Side-chain replacements in a nanobody against UPF0102 protein CO145_01405

The target was UPF0102 protein CO145_01405.

Target sequence: MDTKKVGNFGERIAEKYLKDKGYQILDKNYSFRIPGNPQKGEIDIVAKKSDIISFIEVKTLLEGGSPSLISPEEKVNFGKQRKLVRTAESWLMTKRIPLNSKWQIDVISVRMTQGKAKISHFENAIPY

Starting nanobody, numbered sequentially along the chain: EVQLVESGGGLVQPGGSLTLSCAASGFRFSRFDMAWYRQAPGKKRELVAGVGIAGTTRYMDSVKGRFTISRDNAKNSVYLQMNSLRAEDTAVYYCAAHRTRGPGPPISYWGQGTLVTVSS

Predicted complex (target, then binder):
């Protein structure tokens, strides 16, 4: 199974997890060409629960990978964080979401071990 | 004490230009989305333009191409350049700050407003 097929499978698992937890899926695989940046921004899943819109990054890890993407000891990559925020803002603008609407950026880690998936959901994982 | 202080309003002829400014204090300006709203007599307050913390801008359809919002985090200020003004742009313009990311309820701060009158 190549890396793209593993990632796509992990995203399908994350989507099912979100639906099972009562999220409404609003969008998938959203991308935005950031002005002046050769790399586009990408959001895997946009979902809503209650009054909060969550922009979801899905990380799929094969056996032996780390399930944690954010820890107190890890340095925050400012450039990647800013790109995620800018892409989320683009989605909010395009969908004309009111500026006072609550939103956050989450990470979902899907660890695949011997045919089983372990899901870790880190809410509000990109601070500020 | 949180303050948003608007300036730059006034009387202008149709086709003219104005620049509105909003000076902010008492909160972490760079952590807030900034916006201009307006309210004409007898109408509901409406969003005119917004700018996010990452610089993404948004405009209402009727002002797109005529108005430009910008922010200067070093000066804790947000601006609205208004060109090609029309009579229907007459309103009180309000500066607003919104923080809607992260834990806790959303926070909004509002200025007192500055009047823009477009009249012959």

All structures and binding outcomes here were computed predictions, unsupported by experiment.

The first candidate carried Pro106→Val in the binder's CDR3 loop, where proline rested against target Lys102. The replacement was predicted to improve binding and entered the running best. Valine kept the Lys102 contact and added target Asn100. This wider packing probably outweighed two losses nearby: binder His98 left target Leu99, and binder Thr100 lost its hydrogen bond to the backbone of target Ser101.

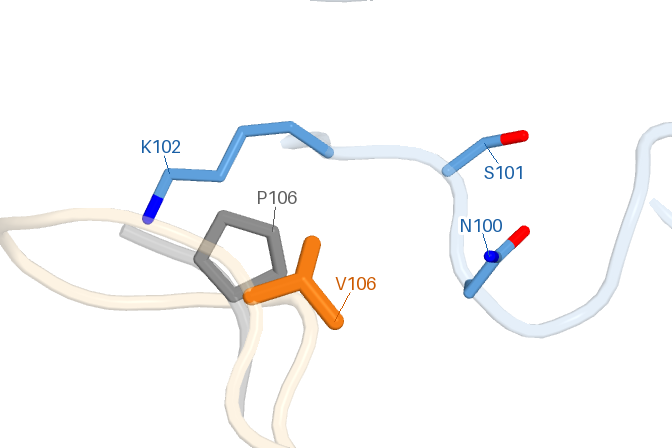
Pro106→Val beside target Asn100 and Lys102, with the old side chain gray, the new one orange and target residues blue. Here and below, any dashes link polar atoms that lie close in one sampled model; a bond that most other predictions lack is treated as absent in the text.

Next came Arg101→Phe, also in CDR3. The arginine lay against target Trp103 and Tyr128 and made a backbone hydrogen bond to the latter. Phenylalanine was predicted to diminish binding severely, so arginine stayed. No reliable bound arrangement emerged, leaving it unclear why the ring fared badly beside two aromatic residues in this design.

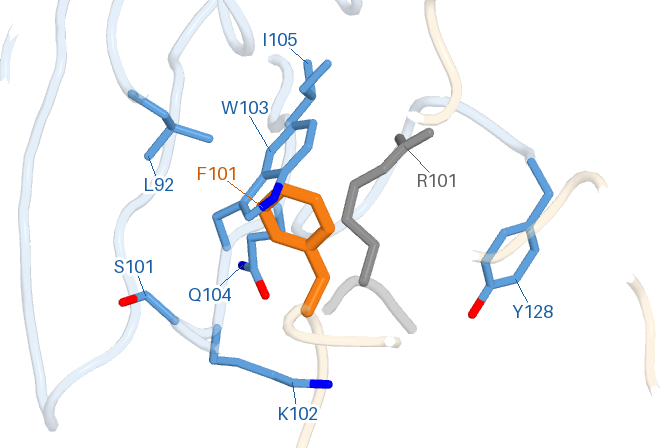
Arg101→Phe overlaid on the earlier pose, near target Trp103, Ile105 and Tyr128.

Arg101→Lys offered the same aromatic pair a different positive side chain. It was predicted to impair binding greatly, and the nanobody could not be placed with confidence. Charge alone apparently could not stand in for arginine, whose flat guanidinium group can lie against rings.

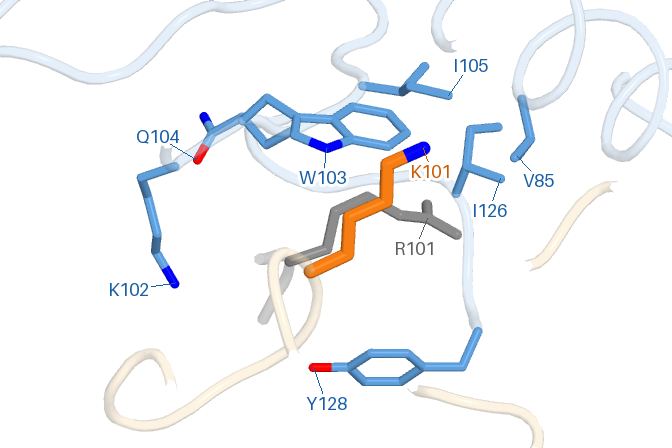
Arg101→Lys overlaid on the earlier pose, near target Trp103, Ile126 and Tyr128.

With Arg101→Ile, a branched hydrocarbon took the place beside target Trp103 and Tyr128. This was predicted to diminish binding sharply. The modelled complex was uncertain, though isoleucine may have lacked the reach to cover both rings.

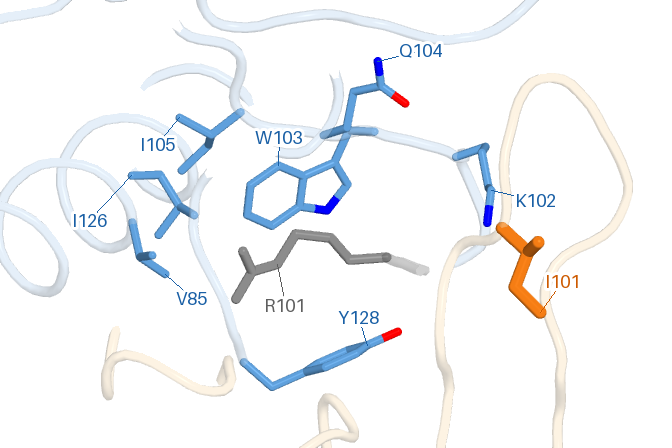
Arg101→Ile overlaid on the earlier pose, near target Val85, Trp103 and Tyr128.

Thr100→Glu altered the adjacent CDR3 residue, which touched target Asn100 and Ser101 and hydrogen-bonded to Trp103 through both backbone and side chain. The replacement was predicted to impair binding severely and was dropped. No dependable contacts could be read, but a long, charged side chain plausibly fitted poorly where threonine had sat so close to the target.

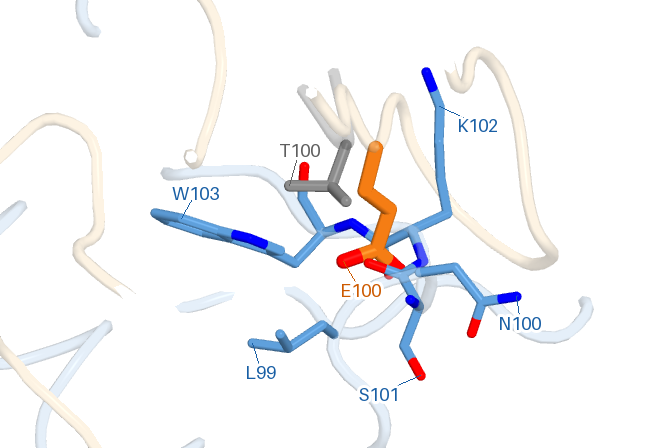
Thr100→Glu overlaid on the earlier pose, near target Asn100, Ser101 and Trp103.

Val106→Leu added a carbon to the binder side chain lying against target Asn100 and Lys102. Leucine was predicted to diminish binding greatly, and valine remained. The placement was too uncertain to show a cause, although the result suggested that shape mattered here beyond hydrophobicity.

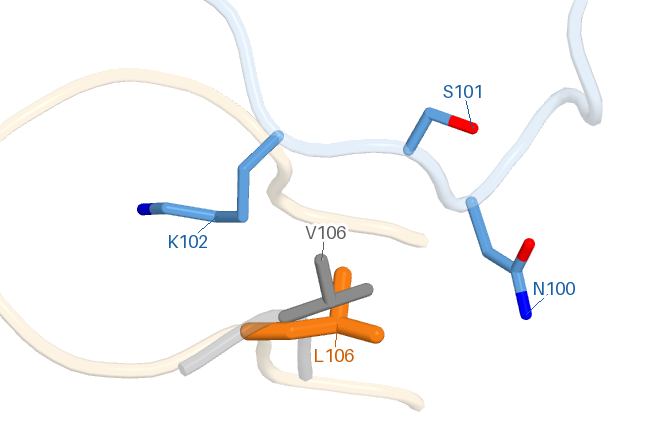
Val106→Leu beside target Asn100, Ser101 and Lys102.

Another candidate, Arg101→Leu, exchanged the binder's partner for target Trp103 and Tyr128 for a hydrocarbon branched farther out than isoleucine. It was predicted to impair binding heavily, leaving the running best unchanged. There was no trustworthy complex to inspect, but leucine, like lysine and isoleucine, lacks a flat face, which may have counted against it.

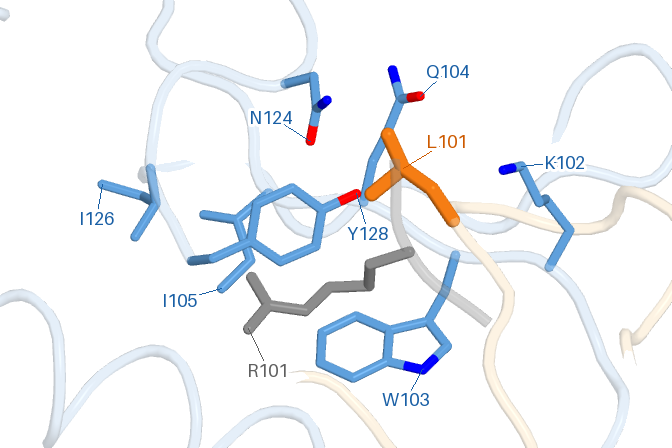
Arg101→Leu overlaid on the earlier pose, near target Trp103, Ile105 and Tyr128.

In CDR2, Thr56→Val swapped a hydroxyl for a methyl group. Threonine touched target Glu89 and Met93, with side-chain and backbone hydrogen bonds to Glu89. Predicted to boost binding, the replacement joined Val106 in the running best. Valine gave up the side-chain bond, kept the other contacts and also met target Arg86. Elsewhere, binder Ala54 gained a backbone hydrogen bond to Arg86 and binder His98 reached target Asn100, while binder Arg101 lost its backbone bond to Tyr128. The nonpolar stretches of the target's helical side chains seemed to suit a compact hydrophobic partner.

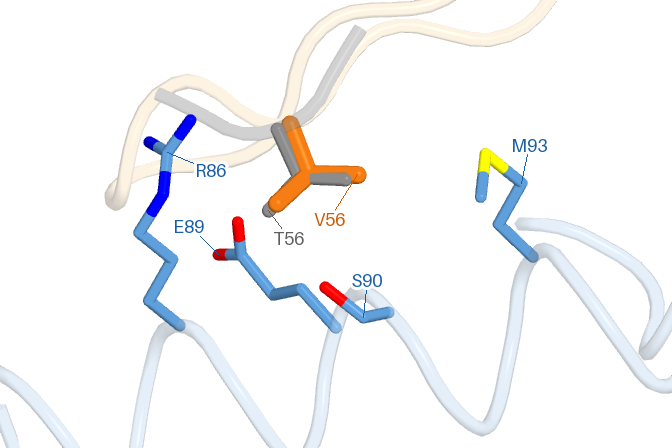
Thr56→Val beside target Arg86, Glu89 and Met93.

Ile53→Leu moved the branch point of a CDR2 residue that touched target Val85 and bonded through its backbone to Glu89. Binding was predicted to stay about the same, and isoleucine was retained. Leucine preserved the hydrogen bond but lost Val85, suggesting that this particular packing contributed little.

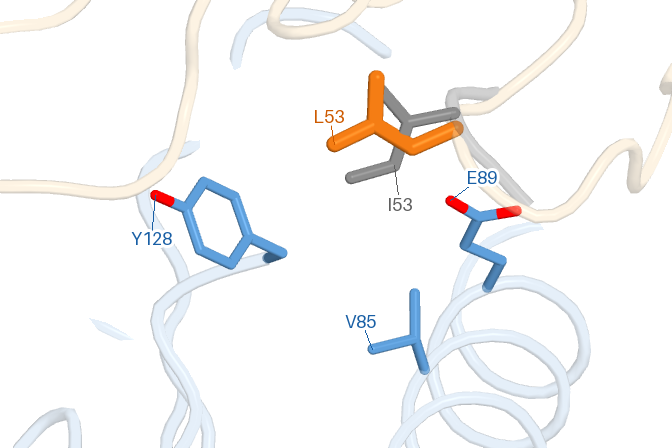
Ile53→Leu beside target Val85, Glu89 and Tyr128.

Gly102→Glu placed an acidic side chain in CDR3, where glycine made a backbone hydrogen bond to target Lys102. Despite the nearby positive charge, this was predicted to diminish binding drastically, and glycine stayed. The model gave no secure arrangement; the loop may have depended on glycine's small size or backbone freedom.

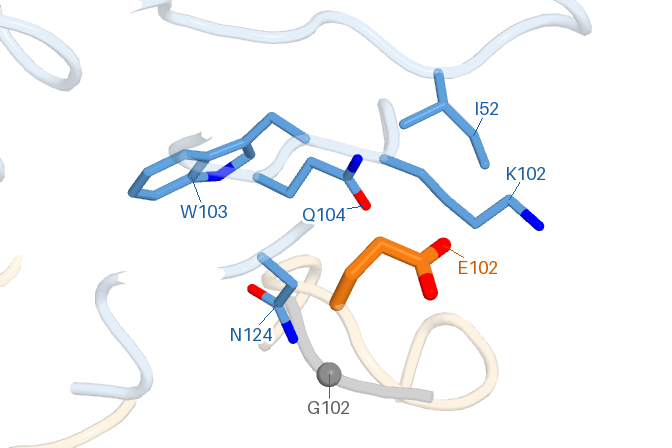
Gly102→Glu beside target Lys102, Trp103 and Gln104.

The following candidate carried Arg58→Met in CDR2. Arginine lay along target Met93 and Leu99 and hydrogen-bonded to the backbone of Ile97. Methionine was predicted to impair binding severely and was set aside. Its contacts could not be assigned reliably, but its side chain cannot donate that hydrogen bond, a likely part of the cost.

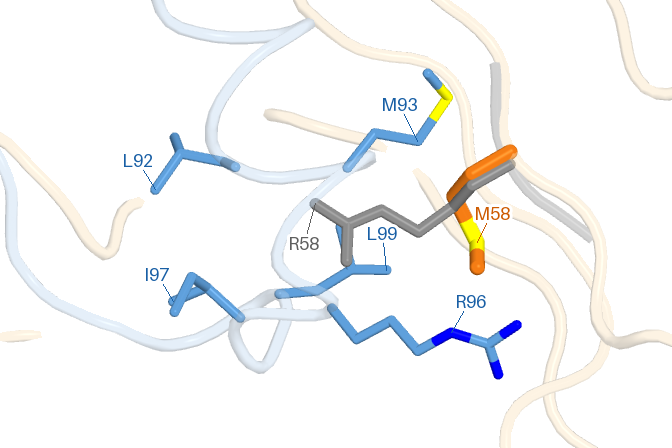
Arg58→Met overlaid on the earlier pose, near target Met93, Ile97 and Leu99.

Val56→Leu enlarged the binder residue seated among target Arg86, Glu89 and Met93. The replacement was predicted to diminish binding, so valine was kept. Leucine still touched Glu89 but traded Arg86 and Met93 for target Phe32 and Ser90, and lost the backbone bond to Glu89. Binder Arg101 also parted from target Val85. The extra bulk probably shifted the nanobody on the helix.

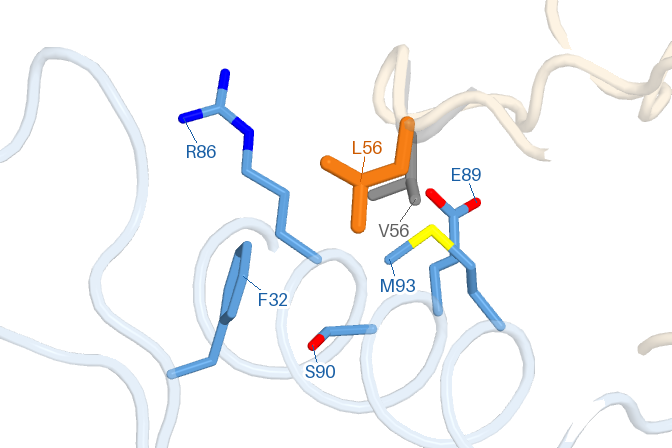
Val56→Leu among target Phe32, Arg86, Glu89, Ser90 and Met93.

Arg101→Phe was then tried on the current running best, in which arginine touched target Val85, Trp103 and Tyr128 and hydrogen-bonded to the backbone of Ile126. This time it was predicted to improve binding and was carried forward. The ring lost the hydrogen bond but kept all three packing partners and added target Gln104, Ile105 and Ile126. Binder Gly102 gained a backbone-to-backbone bond with target Trp103, and binder Ile53 and Pro103 reached target Tyr128 and Asn124, respectively, although binder His98 left Asn100. A flat, nonpolar side chain apparently suited this largely hydrophobic patch. Only Val56 distinguished this candidate from the earlier phenylalanine one, so the predicted effect depended on a residue in another loop, for reasons the contacts did not settle.

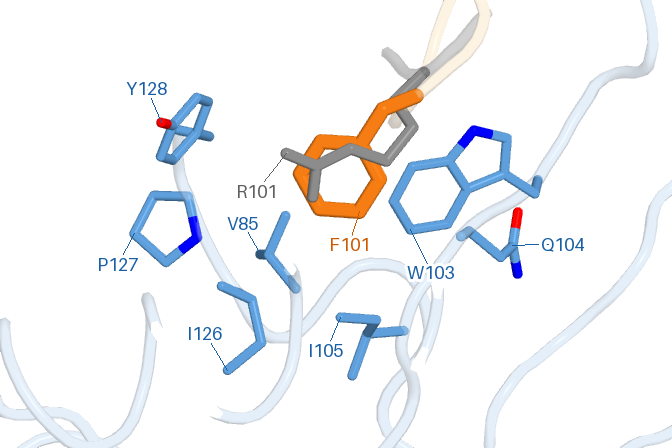
Arg101→Phe among target Val85, Trp103, Gln104, Ile105, Ile126 and Tyr128.

Thr100→Leu put a larger, nonpolar side chain where the binder's threonine touched target Asn100 and Ser101 and made two hydrogen bonds to Trp103. It was predicted to impair binding greatly and was not kept. No convincing complex resulted. Together with the glutamate candidate, this suggested a need for threonine's compactness, its hydroxyl or both.

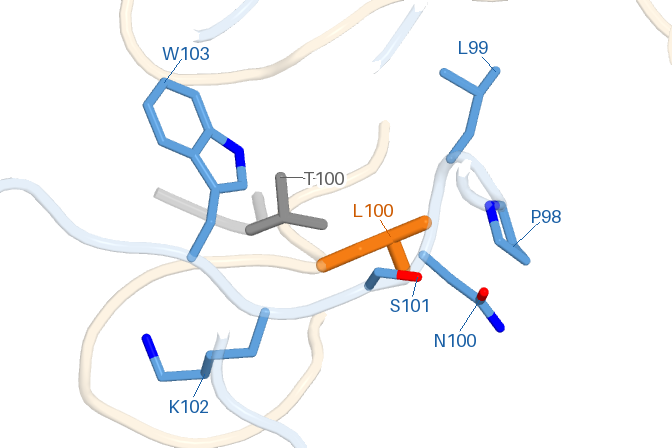
Thr100→Leu overlaid on the earlier pose, near target Asn100, Ser101 and Trp103.

In CDR1, Asp33→Thr replaced an aspartate that sat near the similarly charged target Glu89. Threonine was predicted to boost binding, and this candidate became the running best. The new residue touched target Leu99, binder His98 regained target Asn100, and binder Arg58 moved from Leu99 to target Arg96, bringing two positive charges close. Relief of the acidic repulsion and the added packing probably outweighed that drawback.

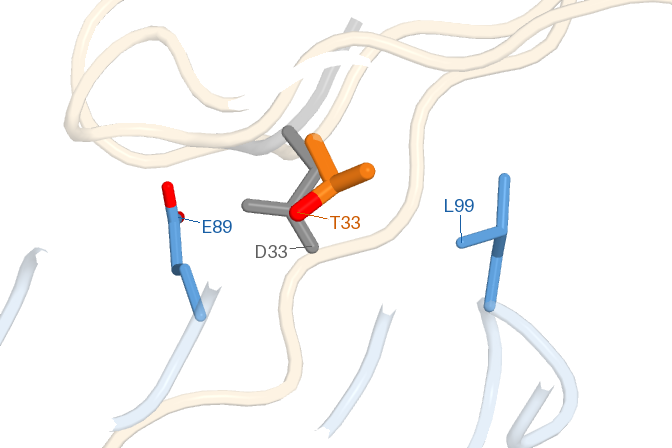
Asp33→Thr beside target Glu89 and Leu99.

The best design overall combined Asp33→Thr, Thr56→Val, Arg101→Phe and Pro106→Val. Together they were predicted to improve binding greatly over the start, with a confidently modelled interface.

Final sequence: EVQLVESGGGLVQPGGSLTLSCAASGFRFSRFTMAWYRQAPGKKRELVAGVGIAGVTRYMDSVKGRFTISRDNAKNSVYLQMNSLRAEDTAVYYCAAHRTFGPGPVISYWGQGTLVTVSS

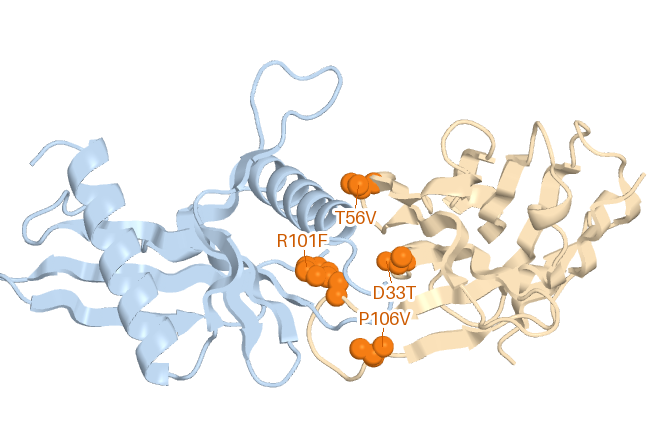
The final complex, with the target pale blue, the binder pale orange and side chains differing from the start as orange spheres.

In CDR3, the predictions favored Thr100 and Gly102, small residues that hydrogen-bonded to the target around Lys102 and Trp103, and valine over proline or leucine at binder position 106. At binder position 101, facing target Val85, Trp103, Ile105 and Tyr128, they favored a side chain with a flat face: arginine while Thr56 was present, and phenylalanine once Val56 was in place.

Along the target helix and the loop after it, the predictions favored a compact, nonpolar Val56, an uncharged Thr33 against target Leu99, and Arg58 bonded to the backbone of target Ile97. Binder position 53 accepted isoleucine or leucine, both keeping the backbone bond to target Glu89. The predictions argued against acidic residues at binder positions 33, 100 and 102, leucine at 56, 100 and 106, methionine at 58, and lysine or branched hydrocarbons at 101.